# Side-chain changes in a minibinder against Streptomyces Immunity protein 21

The target was Immunity protein 21 from Streptomyces.

Target sequence: MRQRAIEGREWLETDGGPFLLAPVSLLPSWTGYEGDYDLVIEGTDAGRSECYLLPGRNVVVLGDEPLATTVMEARSLIVQWIHSDSEDDLRVHASEVDLDSIAWREGPLLESDGCLALMDAALPGAEATEDSVFVLEHDAGTFRVDSAEVPLAPHCAAKLHRLVPVKAS

Starting binder sequence: MEIKLRKTASSKLQRRYKDKETGFAIVIILRRGKKPDEYDARVRAYREDSTEPILEKTVTIPKDKAEEVSDKLAKEFAEELKELLS

Folding the sequences together gives this model.
């Protein structure tokens, strides 16, 4: 790890498109740039810039921007870098922000069997490796994916997404 | 007023610049373009304590010159910001 030895985590990047969030069990069937990614690109080209559920799929697309992205597993939090002087400042502030004080935008519902994967939507799931995917572990169920842009500190801002368990319908 | 940018922590697809005295930040986000050899660069200026850009534009740039063109775009955008604030 070239940055924070205590966490050992790096930031994920895409090749210019958005990230997806999906059950790990779905990854073997996600074809990425070989096909399924066309659906994501159609949404981006139509102006979808929000966090949304891909039509007909149990997959959430995280906006339209390839922001450098990491996770804080203990907080069930996805962190996307808007701006900061350093990676360390951003991580520290994101680890300390009071999540209940944030004006979250409620987002789509996503079903999980206990493991959700975060990765470049263009990546075929069969090609996913430890270096290209983050996994968020939790109890199985339905989650709402909320989003917010947060000024964490002077000159330190992130786009945050949280996983909120919701009651089964 | 004068805006003196320095590059801050950046990634492959995000170039970040800051003016220490004013606290303004310029961020360039390199999104995939319509052609495989291009980015649609989204250029934004932020106040020190905000997540809402005060100025934003999109410019198509070649992937193989992304770093050089991004530095140039940041400088040009700083001049636009300076005019906006004057």

All structures were predicted, and all effects on binding were computed from those models rather than measured.

## R6Y/A25E/I29V

R6Y/A25E/I29V ranked far lower than the starting design, which remained the reference. In the binder's third strand, V29 still lay against target P66 and L67 but did not reach E65 as the longer isoleucine had. Binder E25 gained a hydrogen bond to target H83, while Y6 made no lasting contact. Elsewhere, binder R42 lost its salt bridge to target D64. The scattered losses pointed to no single change.

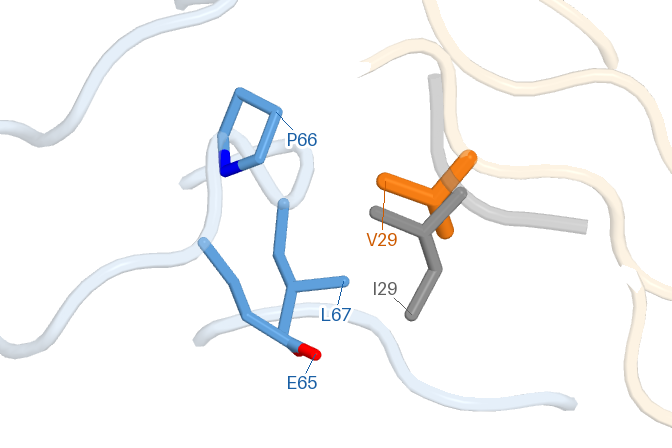
Binder change I29V beside target E65, P66 and L67, with the old side chain gray, the new one orange and target residues blue. In every panel, a dashed line is a polar contact in that particular model; some don't hold up in repeat predictions, and the text doesn't count them.

## R42Y/R44A/S50T

R42Y/R44A/S50T was predicted to diminish binding greatly. In the binder's fourth strand, R42 had formed salt bridges with target D64 and E65, and R44 with E65. Neither replacement held a contact, nor did T50 in a binder loop. Removing both positive charges facing this acidic target loop was the likeliest cause.

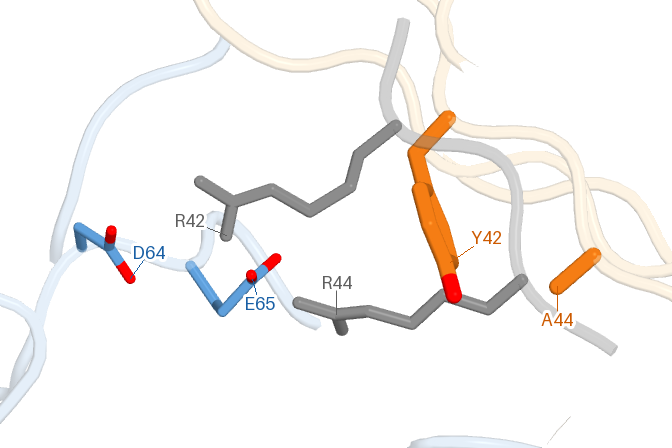
R42Y and R44A with target D64 and E65.

## T8L/S11F/R16N

T8L/S11F/R16N outperformed the reference in silico and replaced it. Binder S11, in a loop, had only grazed the target, whereas F11 nestled against target W11, E13, A68 and W81. Binder N16 kept the contact with target W81 and added a hydrogen bond to it; L8 remained peripheral. An aromatic ring settling against two tryptophans plausibly explained the gain, although that change was not tested alone.

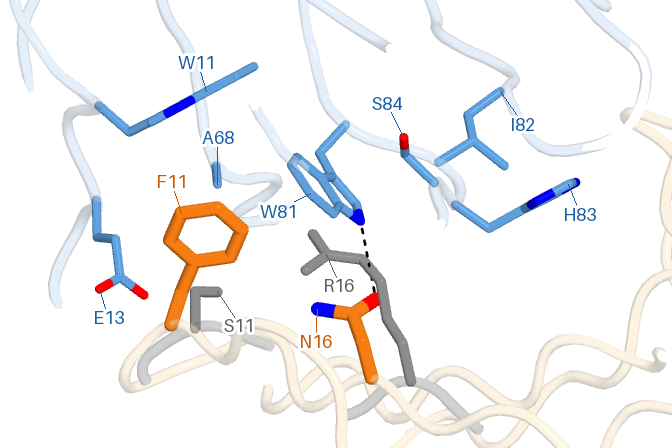
S11F and R16N with target W11, E13, A68, W81 and I82 to S84.

## A9E/L13T/D49F

With A9E/L13T/D49F the modelled interaction got stronger, and this variant became the reference. All three changes lay in binder loops. Where D49 had made little contact, F49 covered target P151, A153 and P154, a nonpolar patch suited to a ring, and formed a backbone-to-backbone hydrogen bond with P154. Binder T13 stayed against target D15 and P66, exchanging a hydrogen bond to E13 for one to the P66 backbone. Binder E9 bonded to the backbone of target E87 despite their like charges. Any of the three could have contributed.

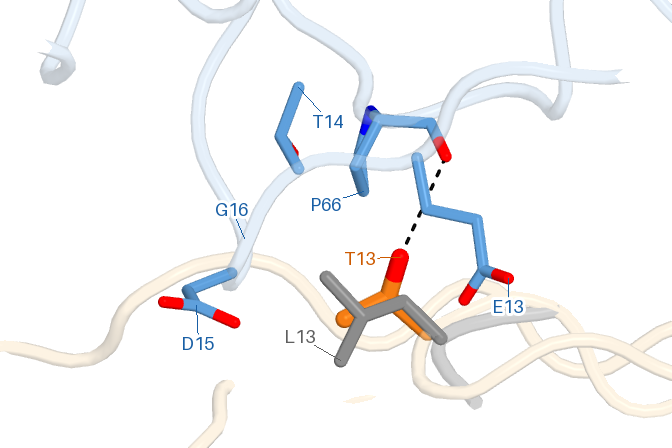
L13T with target E13 to G16 and P66.

## K12A/Q14E/N16D

K12A/Q14E/N16D was predicted to bind worse than the reference. Binder A12 gave up the salt bridge to target D15. In the second strand, binder E14 lost the hydrogen bond to the target W81 backbone, perhaps because glutamate lacks glutamine's donor group. Binder D16 gained hydrogen bonds to target W81 and S84, but the added net negative charge probably suited this acidic surface poorly.

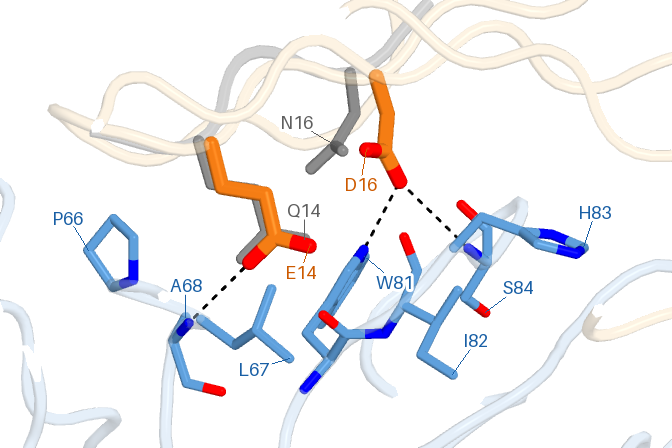
Q14E and N16D with target P66 to A68 and W81 to S84.

## A25V/L30W/R42E

A25V/L30W/R42E ranked far lower. Binder V25 touched target H83 as alanine had, and position 30 stayed marginal. Binder E42, however, replaced the salt bridges to target D64 and E65 with a negative charge close to E65. The resulting repulsion was the most plausible cause, and a new bridge from binder R31 to target E65 did not make up for it.

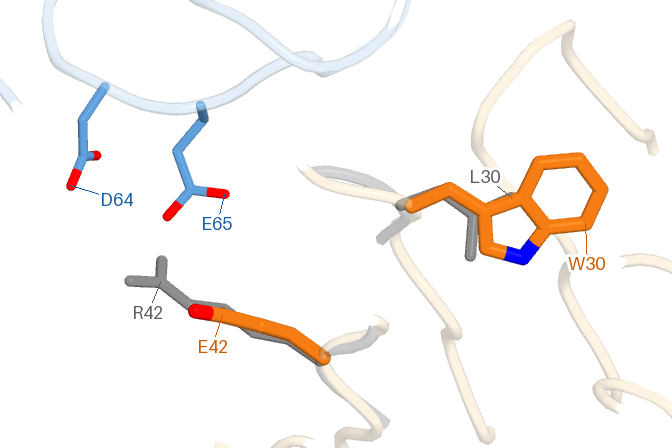
R42E and L30W with target D64 and E65.

## R31P/E48P/T60I

R31P/E48P/T60I left predicted binding about the same, so the reference was kept. Binder P31 rested on target P66 instead of bonding to D64, and P48 lost the loop's hydrogen bond to target H155. Binder position 60 had no stable contact with either side chain. The lost polar contacts appeared dispensable.

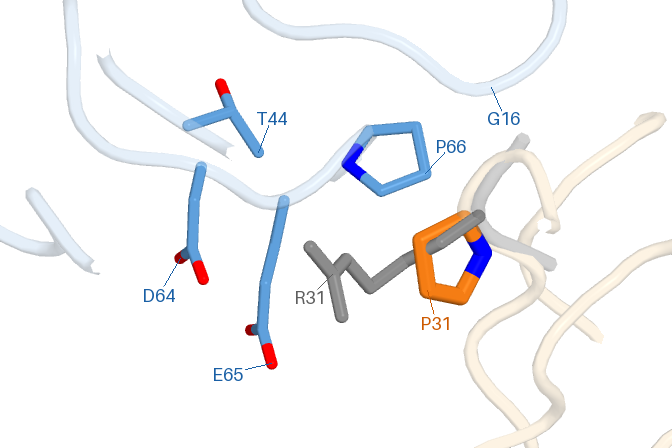
R31P with target G16, T44 and D64 to P66.

## E48P/V59A/E83K

E48P/V59A/E83K ranked level with the reference and was not carried forward. Binder P48 lay against target P154 but again lost H155. Binder positions 59, in a strand, and 83, in the helix, did not engage the target. This supported the view that glutamate was not needed at position 48.

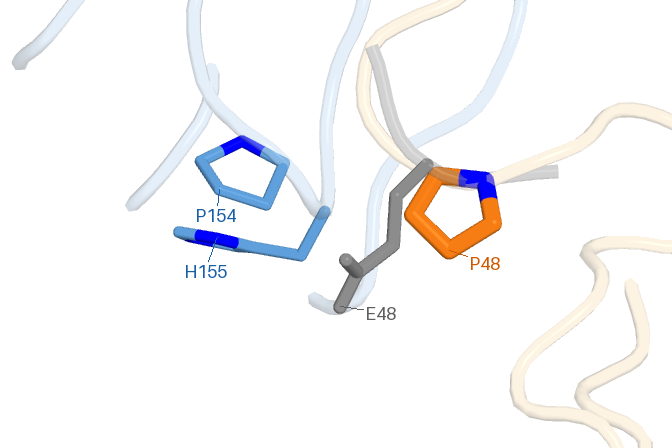
E48P with target P154 and H155.

## E9Q/T13S/Q14M

The modelled interaction was essentially unchanged by E9Q/T13S/Q14M, and the reference stood. Binder Q9 removed the like-charge pairing with target E87 and bonded to its side chain, while S13 shifted its hydrogen bonding to the backbone of target T14 and G16. Binder M14 lost glutamine's hydrogen bonds but fitted against target L67, A68 and W81. Packing by this flexible side chain may have compensated.

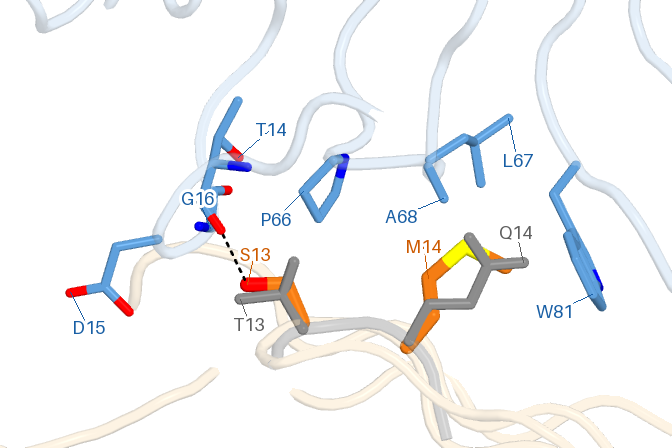
Q14M and T13S with target T14 to G16, P66 to A68 and W81.

## E9K/F11Y/F49Q

E9K/F11Y/F49Q performed much like the reference in silico and was not adopted. Binder Y11 kept the ring's contacts and added a hydrogen bond to target E87. Binder K9 lay against target W81 and E87 without a salt bridge. Binder Q49 retained the backbone bond to target P154 but lost P151 and A153, so gains and losses may have cancelled.

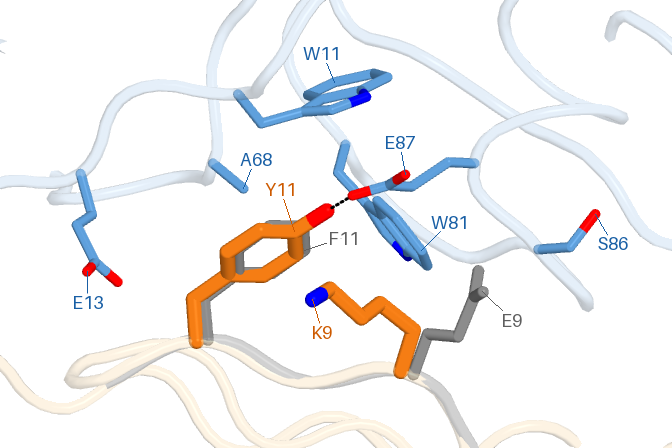
F11Y and E9K with target W11, E13, A68, W81, S86 and E87.

## E9N/F11W/F49I

E9N/F11W/F49I was predicted to bind about as well as the reference, which was retained. The binder's new tryptophan met the same target residues as phenylalanine had, suggesting room for a larger ring. Binder N9 touched target W81 without bonding to E87. Binder I49 only skimmed target P151, A153 and P154, and the contacts did not explain why this cost so little.

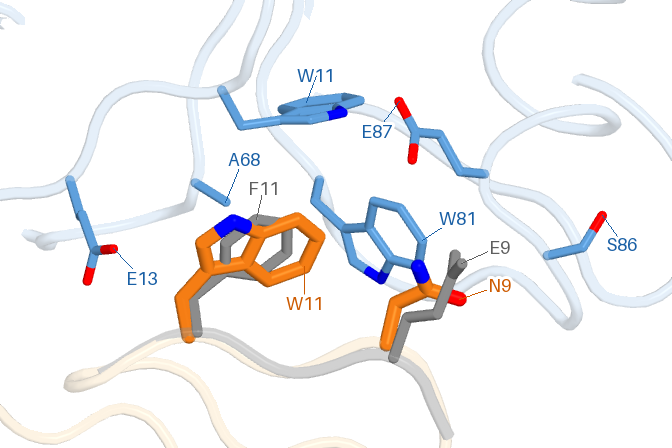
F11W and E9N with target W11, E13, A68, W81, S86 and E87.

## L8I/R44W/T51S

L8I/R44W/T51S underperformed in silico. Binder I8 touched target D85 as leucine had. Binder W44 lay against target E65 but could not replace arginine's salt bridge. In a binder loop, S51 lost target I82 and gained a hydrogen bond to the E149 backbone. The missing charge at position 44 was a plausible cause.

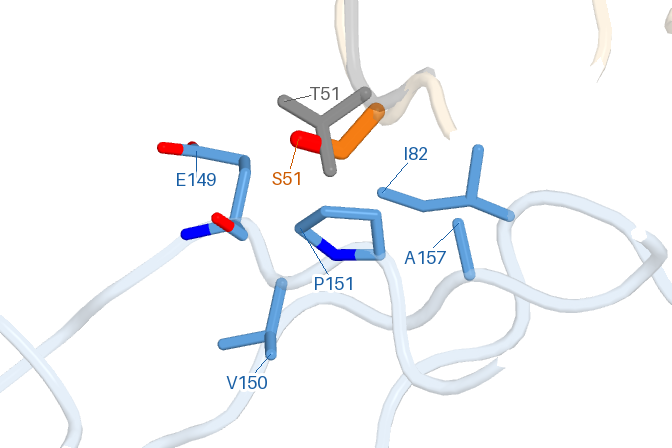
T51S with target I82, E149 to P151 and A157.

## V27Y/R31Q/T51W

The modelled interaction got weaker with V27Y/R31Q/T51W. Binder Y27 kept contact with target H83, and Q31 kept the hydrogen bond to the target D64 backbone but not the salt bridge. Binder W51 reached target A157 while losing I82. Since R31P had been tolerated, the two bulky rings were more suspect than the lost charge, and may have displaced neighboring contacts.

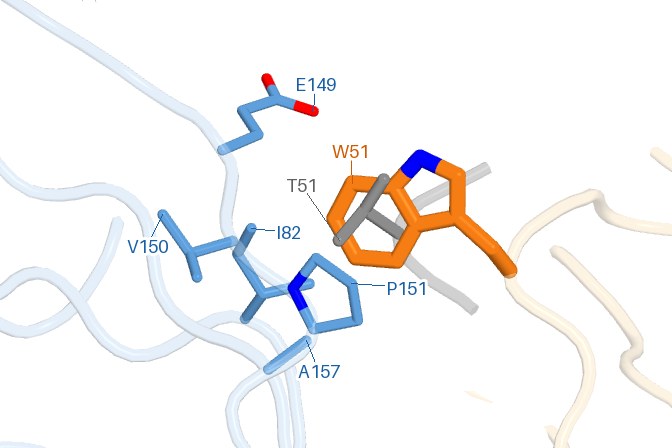
T51W with target I82, E149 to P151 and A157.

## F11P/Q14Y/E48D

F11P/Q14Y/E48D was predicted to bind far worse. Binder P11 touched the same target residues as phenylalanine, Y14 lost the hydrogen bond to the target A68 backbone, and D48 lost target H155. Binder E9, K12 and T13 also lost polar contacts. Proline's rigid backbone or tyrosine's bulk may have distorted this stretch of the binder.

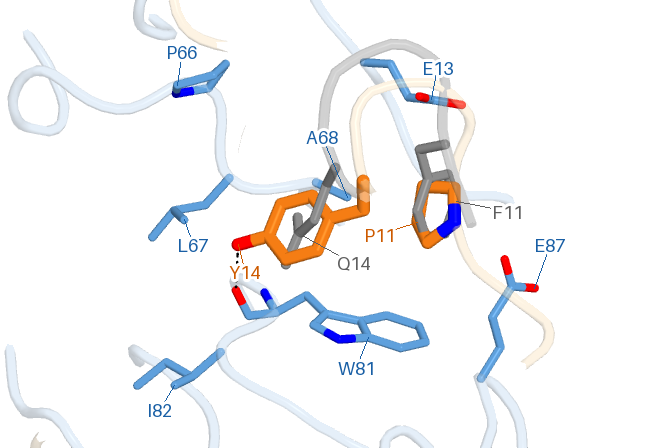
Q14Y and F11P with target E13, P66 to A68, W81, I82 and E87.

## G23N/R32Y/T51S

G23N/R32Y/T51S ranked about the same, leaving the reference in place. Binder N23 stayed peripheral. Binder Y32 lost target I41 but preserved the backbone pairing with G16, which needs no particular side chain. Binder S51 again bonded to the target E149 backbone. Its tolerance here strengthened the suspicion that R44W had hurt the earlier T51S variant.

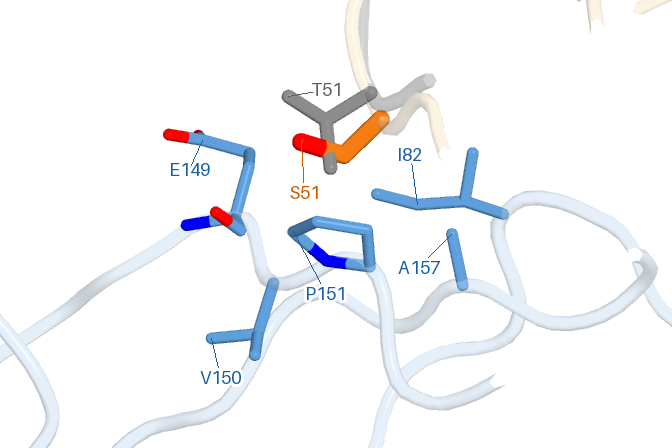
T51S with target I82, E149 to P151 and A157.

## V27I/R47S/E48A

V27I/R47S/E48A had no clear effect on predicted binding and was set aside. Binder I27 maintained contact with target H83, and position 47 remained at the fringe. Binder A48 bonded to target H155 through the backbone, while neighboring F49 lost its backbone bond to P154. This binder loop seemed able to accommodate several arrangements.

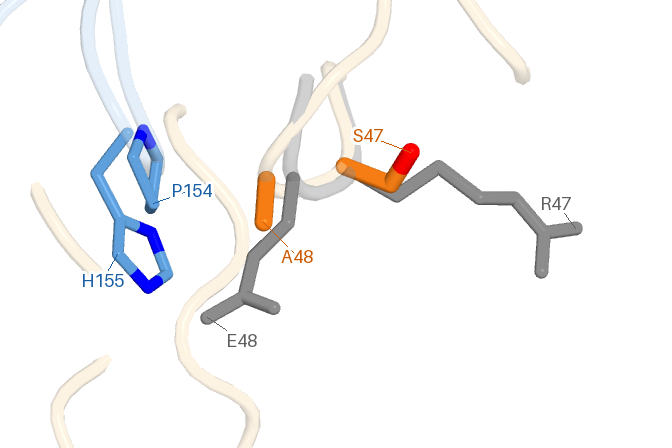
E48A and R47S with target P154 and H155.

## Q14F/Y46I/T51D

Q14F/Y46I/T51D underperformed by a wide margin in silico. Binder F14 lost target L67 and both hydrogen bonds, lying against W81 and I82 instead. Binder I46, in the fourth strand, lost target I82, and D51 lost I82 and V150 while placing a negative charge by E149. Each change could have hurt, though the result echoed that of the other variant with a ring at position 14.

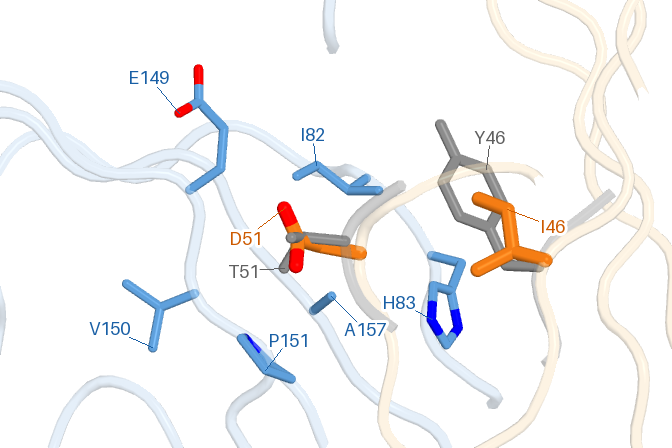
T51D and Y46I with target I82, H83, E149 to P151 and A157.

## I29L/R31F/F49Y

I29L/R31F/F49Y ranked alongside the reference without displacing it. Binder L29 kept only target L67, while F31 gave up the bonds to D64 and covered E65 and P66, possibly compensating. Binder Y49 lost target P151 but retained A153 and the backbone bond to P154.

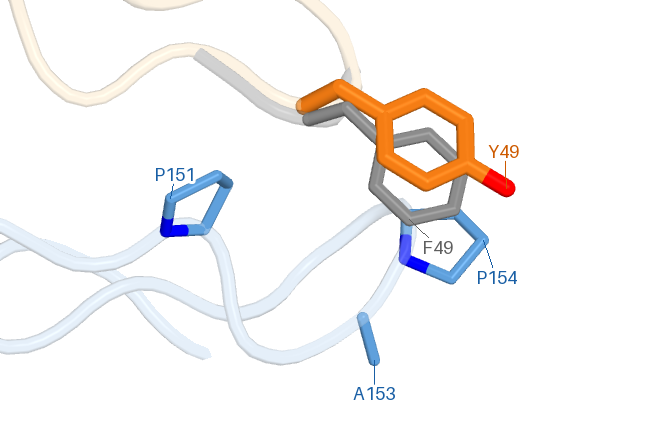
F49Y with target P151, A153 and P154.

## The final design and the target's preferences

The best design combined T8L/S11F/R16N with A9E/L13T/D49F. It ranked far higher than the start, and its interface was predicted with confidence.

Final binder sequence: MEIKLRKLESFKTQRNYKDKETGFAIVIILRRGKKPDEYDARVRAYREFSTEPILEKTVTIPKDKAEEVSDKLAKEFAEELKELLS

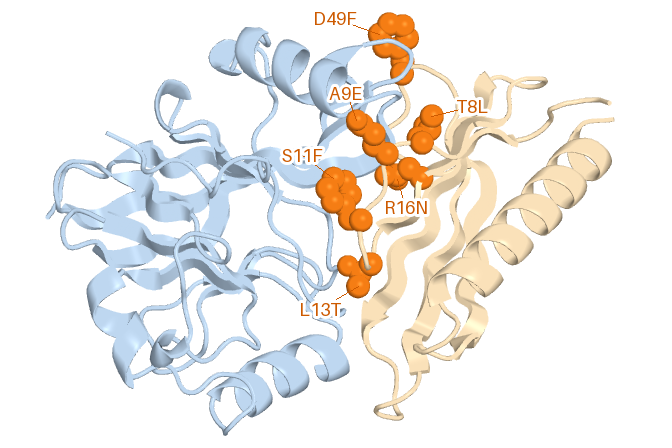
The final complex, with the target pale blue, the binder pale orange and side chains that differ from the start as orange spheres.

Because changes were made in groups, preferences at single positions remained inferences. The predictions favored arginine at binder positions 42 and 44, facing target D64 and E65, and an aromatic ring at 11, against target W11 and W81. Binder position 14 suited an unbranched, uncharged side chain, glutamine or methionine, beside target L67 and W81. Tyrosine at binder 46 and a small hydroxyl-bearing residue at 51 fitted the surface around target I82, H83 and E149 to P151. Phenylalanine at binder 49 covered the target's proline-rich patch but was replaceable, and positions 9, 31 and 48 tolerated varied chemistry.

The predictions disfavored removing either arginine at binder 42 or 44, adding negative charge near the target's acidic residues, placing proline at binder 11, and introducing bulky rings at 14 or 51.